Biochemist: Our target is a DUF3168 domain-containing protein from *Sphingobium*, and the binder is a 94-residue minibinder. Here are the two sequences.
Target: MSISLLVQHINALVKADPALAAINPGLVNYGIPSKLPAIYIDAVTLDTNNRTNMTFNLVYATNKMAVTEFDTAQAILEALQESHAIIASRLTPRAEPEDNVSSWLIPCIFYASKLNP
Starting binder: SPNPPPGTRAGRRQARRAKLRPEVLYFIPATERELPAQRAARIVLRAQVAAASPARRSPEYRRLARELARLESSIRQDTRYLPHLKRKLRRLDQ

Modelled complex:
Amino acid sequence: MSISLLVQHINALVKADPALAAINPGLVNYGIPSKLPAIYIDAVTLDTNNRTNMTFNLVYATNKMAVTEFDTAQAILEALQESHAIIASRLTPRAEPEDNVSSWLIPCIFYASKLNP
Amino acid sequence: SPNPPPGTRAGRRQARRAKLRPEVLYFIPATERELPAQRAARIVLRAQVAAASPARRSPEYRRLARELARLESSIRQDTRYLPHLKRKLRRLDQ
Repeated sequence: MSISLLVQHINALVKADPALAAINPGLVNYGIPSKLPAIYIDAVTLDTNNRTNMTFNLVYATNKMAVTEFDTAQAILEALQESHAIIASRLTPRAEPEDNVSSWLIPCIFYASKLNP
Repeated sequence: SPNPPPGTRAGRRQARRAKLRPEVLYFIPATERELPAQRAARIVLRAQVAAASPARRSPEYRRLARELARLESSIRQDTRYLPHLKRKLRRLDQ
């Protein structure tokens, strides 16, 4: 199991919706990009007691501080929930040190083994 | 009309849900069948590991122990996965 399979699957989900793809004109990758708004992957963990899945956060980061950014984050959550191989159930704000940056964090489980039945 | 135009956000969401539904309907019964079979196999494999345990350095013991570890992991995975799939199906039926 590799992080590249996770990145590939996340990009497939994001690219399937042009409004989400427009947030990241390049690839969705690990780590915050220099330009916002962005979707990125964070905190990848392989459970040593269960080597068949991977946990990660998908993060939506933006310079807009408006509550309407919640609608964008919800659309991202919906796309994740509409993959049979991803379990995502929460959308939480994350404090950022920068004054004009807000983030929305989606904790996820990725079942890579279910992509190749 | 209940069918949003295909080029809209609502139309693409409907297309994602239409793709998801047959996948969920496949994996729910597949997982429901697999879990009891995995649990029965675990009983047998645990007994085989126990019988081979006096020779812990043997290739047979090491092979059986690896097989048991993989089976335990698969059972934990499917035990967690099944209720998540059922929740996805409930959302699709809304």
How does the starting design sit?

Structural biologist: Every structure and every verdict on binding here comes out of a model; none was measured at the bench. In the modelled complex, two binder helices lie against the target. Helix 1 is rich in arginine: Arg9, Arg12, Arg13 and Arg16 form salt bridges with the target's Asp17, Glu78 and Glu82. Further along, Leu20, Glu23 and Phe27 reach the target's His84, and Phe27 also touches Lys114 and Pro117. On helix 2, Gln77, Asp78, Tyr81, His84 and Lys88 cover target loops around Thr52, His84 and Tyr111 to Lys114.

Biochemist: I need a binder at least as good as the baseline. Does the F27W + R80I candidate clear that bar? Position 27 is on helix 1, position 80 on helix 2.

Structural biologist: Yes, it is predicted to surpass it, so it becomes the baseline. Phe27 packs on the target's His84, Lys114 and Pro117; Trp27 keeps those contacts, adds Asn116, and its side chain hydrogen-bonds to the backbone of Lys114. Arg80 sits at the margin near Asp47, Asn50 and Tyr111, while Ile80 is just as marginal near Ile87, Ile109 and Tyr111. One possible reason is that a nonpolar side chain suits those isoleucines better than a charged one, but the two substitutions can't be separated.

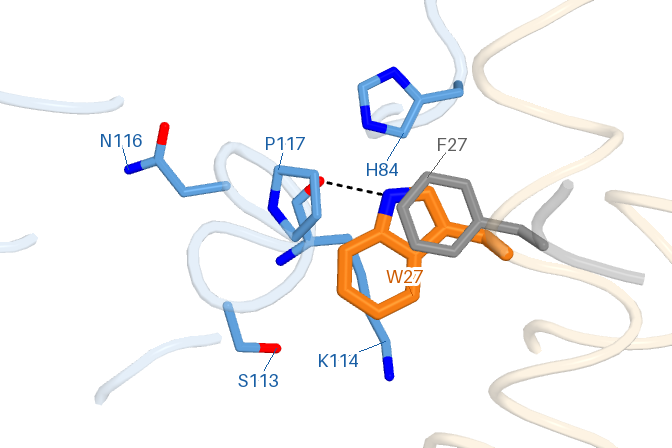
Close-up of F27W, with the old side chain in gray, the new one in orange and target residues His84, Ser113, Lys114, Asn116 and Pro117 in blue. Only one of the repeated predictions is pictured each time, with dashes for its possible hydrogen bonds; the text counts only contacts that most of the models share.

Biochemist: Would the R70T + Y81Q candidate, both on helix 2, bind better or worse than the baseline?

Structural biologist: Far worse, by prediction. In the baseline, Arg70 packs on the target's Asn49. Tyr81 hydrogen-bonds through its side chain to the backbone of His84 and packs on Tyr111 and Lys114. The model can't place the new candidate reliably, so there are no new contacts to read. Glutamine has no aromatic ring to replace tyrosine's, which may matter, though R70T could share the blame.

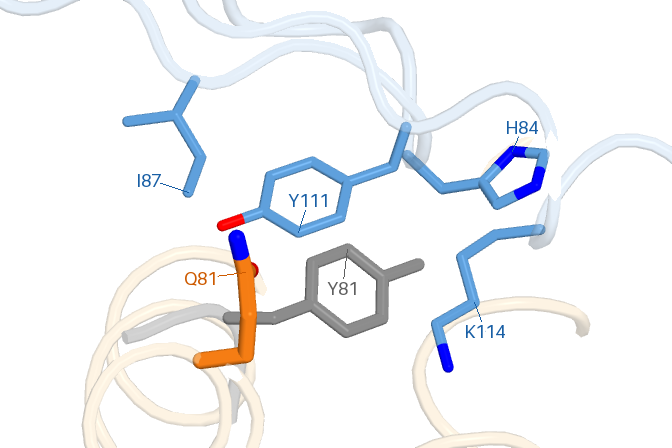
Close-up of Y81Q laid onto the earlier design's pose, with target residues His84, Ile87, Tyr111 and Lys114.

Biochemist: Rate R17D, on helix 1: helps, hurts, or neutral?

Structural biologist: It hurts, according to the model. Arg17 packs on the target's Glu82; Asp17 puts a second negative charge beside it. Binder residues Arg13 and Arg16 lose their salt bridges with Glu82, and Glu23 loses its hydrogen bond to His84. Repulsion between like charges is the likely reason.

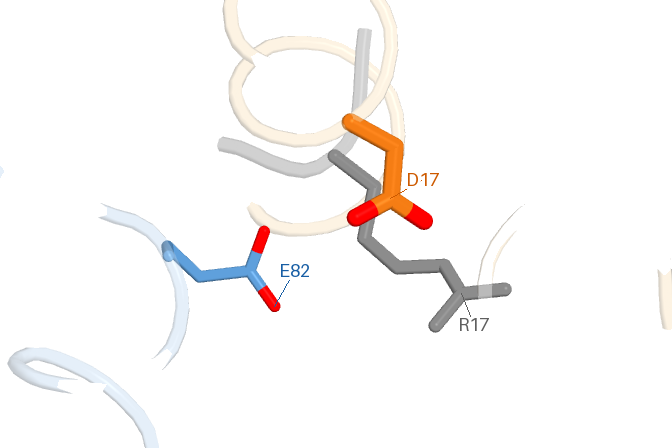
Close-up of R17D beside target residue Glu82.

Biochemist: Does A69I + K88R, both on helix 2, at least equal the baseline?

Structural biologist: No, it is predicted to fall far short. Ala69 is only marginally near the target's Asn49, and Ile69 packs on it. Arg88 keeps lysine's side-chain hydrogen bonds to the backbones of Gln81, Ser83 and Ile86, but its packing shifts from His84 to Gln81. Over on helix 1, Arg9 loses its salt bridge with Glu78, Arg13 loses its own with Glu82, and Arg12 no longer packs on Asp17. Nothing at the two substituted positions clearly explains so large a drop.

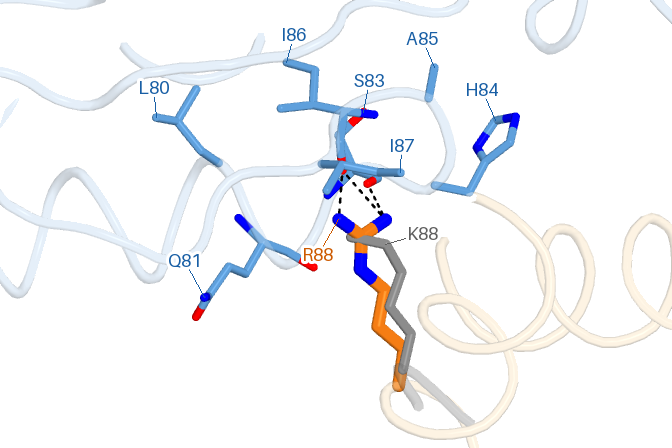
Close-up of K88R, with target residues including Gln81, Ser83, His84 and Ile86.

Biochemist: And S73N + L85N, again on helix 2: better or worse than the baseline?

Structural biologist: Neither; the predictions put it about level, and the baseline stays. Ser73 hydrogen-bonds to the target's Asp47 and packs on Asn49, whereas Asn73 holds no steady contact. Leu85 is marginal near His84, while Asn85 hydrogen-bonds to that residue's backbone. Elsewhere, Thr31 gains a hydrogen bond to Lys114 and Gln77 packs on Tyr111, but Glu23 loses its hydrogen bond to His84 and Lys88 its packing there. Gains and losses may simply offset.

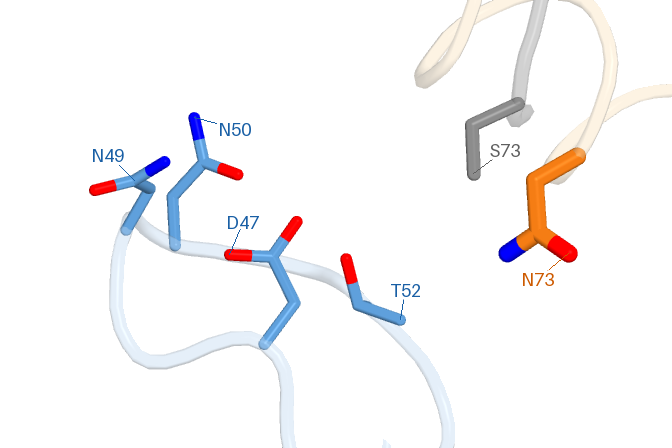
Close-up of S73N, with target residues Asp47, Asn49, Asn50 and Thr52.

Biochemist: Rate E23T + H84L, one substitution on each helix. That's the binder's own His84, not the target's.

Structural biologist: It hurts, and badly, in the model's view. Glu23 hydrogen-bonds to and packs on the target's His84, and the binder's His84 packs on the target's Ile87. With both changed, no dependable pose emerges. Leucine ought to tolerate an isoleucine neighbor, so polarity alone doesn't explain the result, and neither substitution can be singled out.

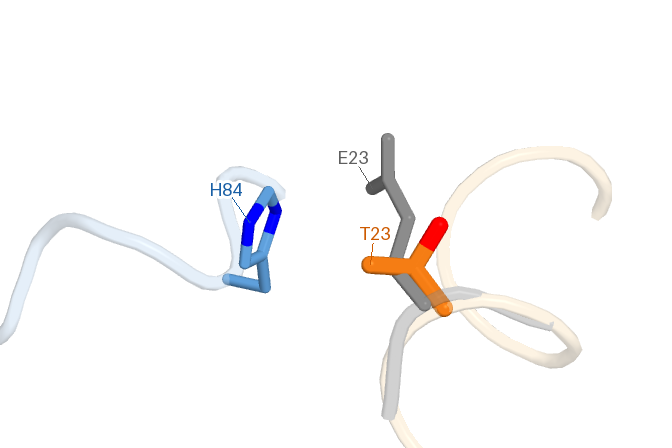
Close-up of E23T beside target residue His84.

Biochemist: Does P36R + A69I clear the bar? Position 36 is on helix 1, and A69I returns with a different partner.

Structural biologist: Yes, it is predicted to surpass the baseline and replaces it. Neither Pro36 nor Arg36 holds a steady contact. Ile69 packs on the target's Asn49, which Ala69 only approaches. Glu34 gains a salt bridge with Lys114, and Arg70 now packs on Arg51 despite their like charges, while Ser73 loses its contacts with Asp47 and Asn49. Isoleucine's larger side chain may help by covering more surface, but P36R came with it, so the credit stays shared.

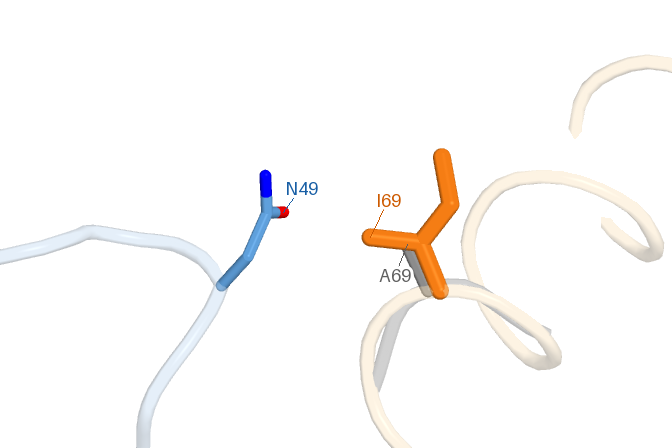
Close-up of A69I beside target residue Asn49.

Biochemist: Would E23L + D78G, on helices 1 and 2, bind better or worse than this new baseline?

Structural biologist: About the same, as computed, so the baseline holds. Glu23 gives up its hydrogen bond to the target's His84, but Leu23 still packs there and adds Pro117. Asp78 forms a salt bridge with Lys114; Gly78 has no steady contact. Trp27 also loses its hydrogen bond to His84 and its packing on Asn116, and Arg70 its packing on Arg51. Leucine's nonpolar contact with proline may make up for some of what is lost.

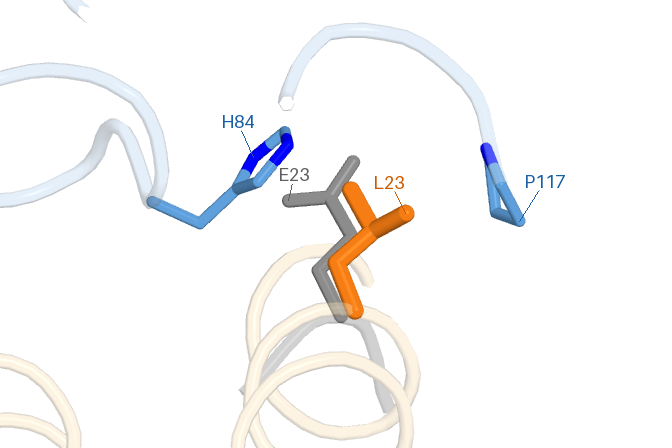
Close-up of E23L, with target residues His84 and Pro117.

Biochemist: Rate L20A, alone on helix 1.

Structural biologist: It hurts, by prediction. Leu20 packs on the target's Glu82, Ser83 and His84; Ala20 is left with a marginal approach to Glu82. Nearby, Arg13 and Arg16 lose their salt bridges with Glu82, and Arg17 its packing. The smaller side chain probably leaves this patch poorly covered.

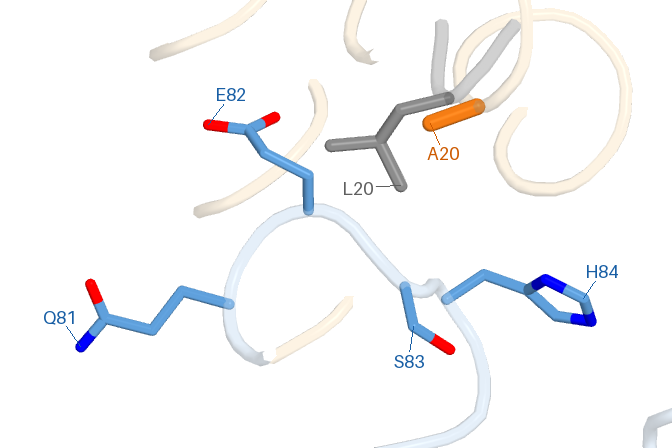
Close-up of L20A, with target residues Gln81, Glu82, Ser83 and His84.

Biochemist: Does W27N, also alone, clear the bar?

Structural biologist: Yes, it is predicted to match the baseline, though not to improve on it, so Trp27 stays. Trp27 hydrogen-bonds to the target's His84 and to the backbone of Lys114, and packs on His84, Lys114, Asn116 and Pro117. Asn27 has only marginal contact with His84, Lys114 and Pro117. The one gain is Gln77 packing on Thr52. The contacts don't explain why so much can go at so little predicted cost.

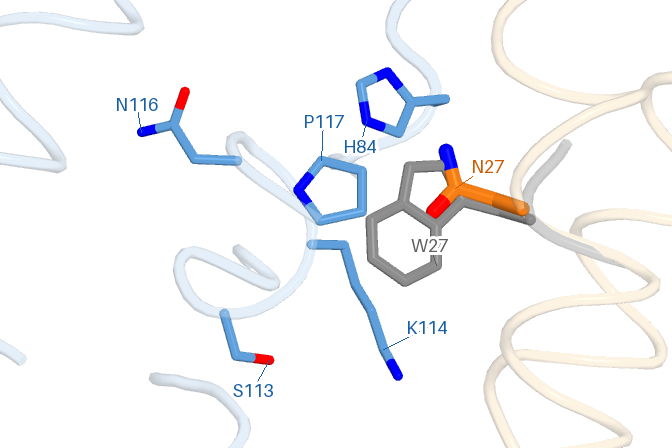
Close-up of W27N, with target residues His84, Ser113, Lys114, Asn116 and Pro117.

Biochemist: Next door is Y26D. Better or worse than the baseline?

Structural biologist: Far worse, the model says. Tyr26 packs on the target's Pro117, and Asp26 makes no steady contact. Trp27 loses its hydrogen bond to the Lys114 backbone, Arg70 its packing on Arg51, and Gln77 its hydrogen bond to Asn53. Gln77 does pick up Tyr111 and Ser113. A small charged side chain is likely a poor stand-in for an aromatic one against proline.

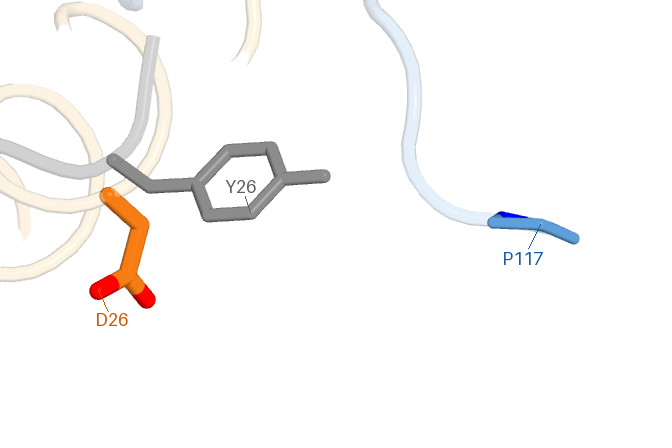
Close-up of Y26D beside target residue Pro117.

Biochemist: Rate L20M + Y81R, one on each helix.

Structural biologist: It hurts severely, by prediction. Leu20 packs on the target's Glu82, Ser83 and His84, while Tyr81 bonds to the His84 backbone and packs on Tyr111 and Lys114. The candidate has no trustworthy pose. Losing the aromatic ring at 81 is a plausible cause, but L20M isn't cleared.

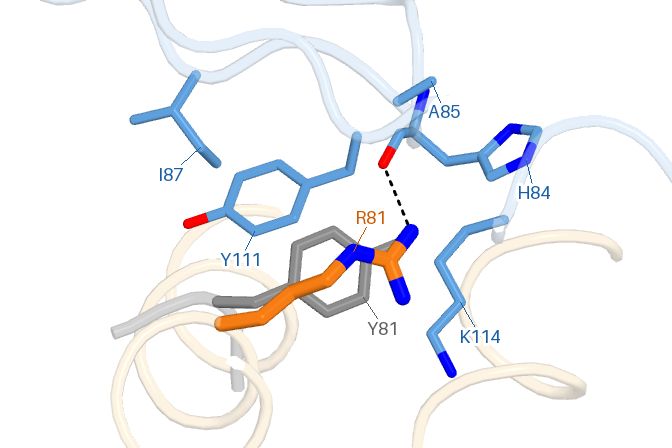
Close-up of Y81R, with target residues His84, Ala85, Ile87, Tyr111 and Lys114.

Biochemist: Does R17M + V24L, both on helix 1, at least match the baseline?

Structural biologist: No, it is expected to fall short. Met17 still packs on the target's Glu82, as Arg17 does, and Leu24 is as marginal near His84 as Val24. Arg70 also stops packing on Arg51. Methionine lacks the positive charge that suits an acidic neighbor, which may be the reason, though V24L came along too.

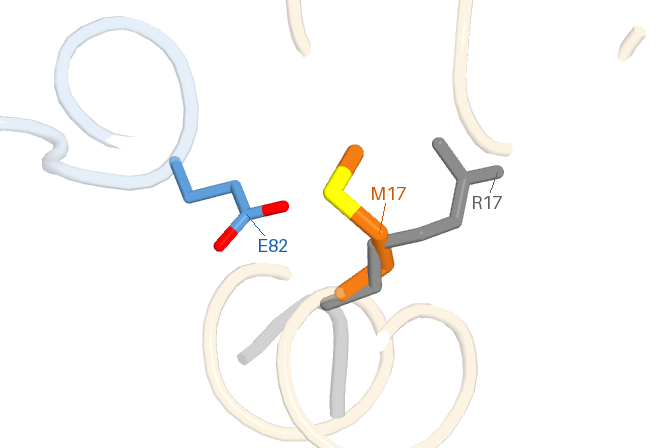
Close-up of R17M beside target residue Glu82.

Biochemist: Would S74D, alone on helix 2, bind better or worse?

Structural biologist: Better, by prediction, and it becomes the baseline. Ser74 is only marginally near the target's Thr52. Asp74 hydrogen-bonds to Thr52, packs on Arg51 and forms a salt bridge with it. Glu67 gains a salt bridge with Arg51 as well, and Gln77 packs on Thr52, while Arg70 moves off Arg51. Placing a negative charge beside an arginine is the likely reason, and here the substitution stands alone.

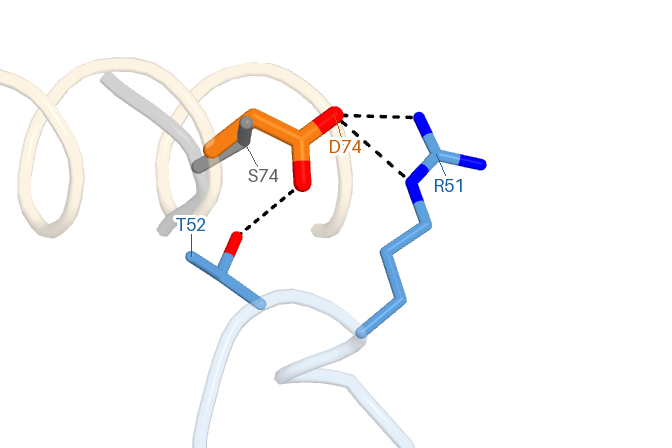
Close-up of S74D, with target residues Arg51 and Thr52.

Biochemist: Rate H84Y + K88Y, both on helix 2.

Structural biologist: It hurts, by a large predicted margin. Tyr84 keeps the packing on the target's Ile87 and adds a side-chain hydrogen bond to the backbone of Ile86. Lys88 hydrogen-bonds to the backbones of Gln81, Ser83 and Ile86 and packs on His84; Tyr88 keeps only the bond to Gln81, and packs there instead. On helix 1, Arg12 and Arg16 lose Asp17, though Arg17 gains a salt bridge with Glu82. Losing lysine's hydrogen bonds may weigh most, but the pair isn't separated.

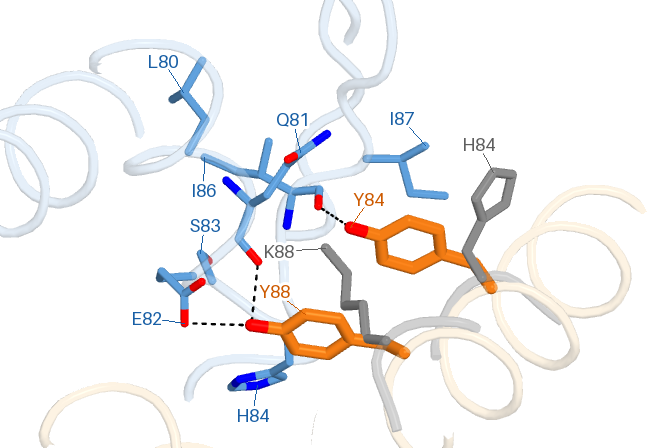
Close-up of H84Y and K88Y, with target residues including Gln81, Ser83, His84, Ile86 and Ile87.

Biochemist: Does L20R + Y81E clear the bar?

Structural biologist: No, it is predicted to fall far short. The baseline's Leu20 packing on Glu82, Ser83 and His84 is at stake, as are Tyr81's contacts with His84, Tyr111 and Lys114. No reliable pose comes back. Glutamate could in principle attract Lys114, yet it brings no aromatic ring, and L20R may contribute too.

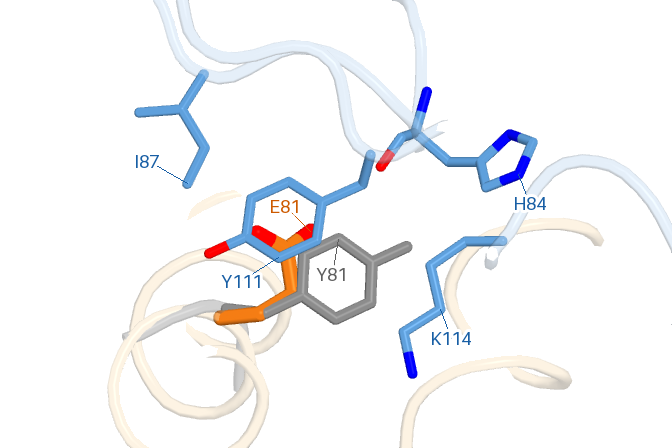
Close-up of Y81E laid onto the earlier design's pose, with target residues His84, Ile87, Tyr111 and Lys114.

Biochemist: And Y81N + R91Q, on helix 2: better or worse?

Structural biologist: Far worse, as modelled, again without a usable pose. Arg91 is only marginally near the target's Gln81, so the loss of Tyr81's ring and contacts is the likelier cause, though not an isolated one.

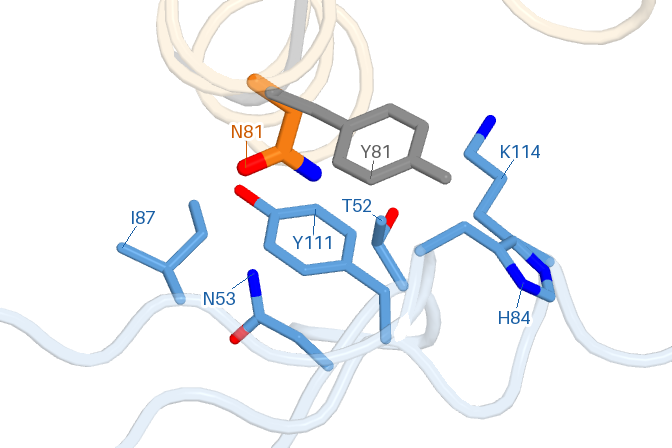
Close-up of Y81N laid onto the earlier design's pose, with target residues including His84, Ile87, Tyr111 and Lys114.

Biochemist: So which design stands at the end?

Structural biologist: The S74D candidate, which carries F27W, R80I, P36R, A69I and S74D. It is predicted to bind far better than the starting design.
Final binder: SPNPPPGTRAGRRQARRAKLRPEVLYWIPATERELRAQRAARIVLRAQVAAASPARRSPEYRRLARELIRLESDIRQDTIYLPHLKRKLRRLDQ

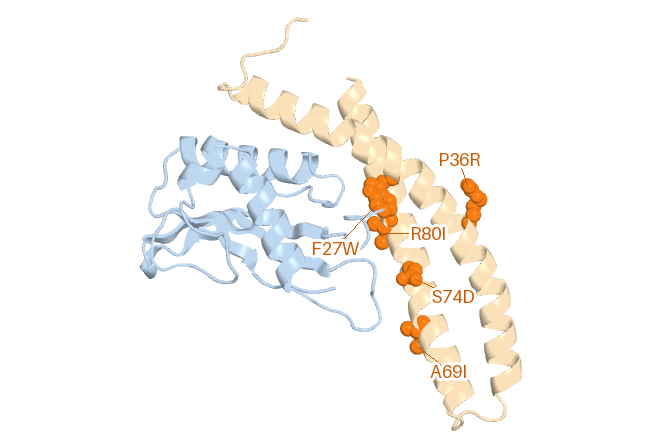
The whole final complex, with the target in pale blue, the binder in pale orange and the side chains that differ from the start as orange spheres.

Biochemist: What does this target want from a binder?

Structural biologist: On helix 1, the predictions favor positive charge facing the target's Asp17, Glu78 and Glu82. Arginine at 17 fares better than aspartate, and probably better than methionine. Position 20 wants a bulky nonpolar side chain, since alanine alone costs binding, and position 26 wants an aromatic one against Pro117. Position 27 is more forgiving: tryptophan arrived with a gain, yet asparagine scores level with it. Position 23 seems to accept glutamate or leucine.

On helix 2, keep Tyr81. Glutamine, arginine, glutamate and asparagine all coincide with large predicted losses, though each had a partner. Aspartate at 74, facing Arg51, is the clearest gain. Isoleucine at 69 looks useful but uncertain, as it appears in one better candidate and one far worse. Lys88 is best left alone, since both candidates that changed it did badly, again in company.

Above all, avoid negative charge beside Glu82, and avoid trading away the aromatic side chains at 26 and 81.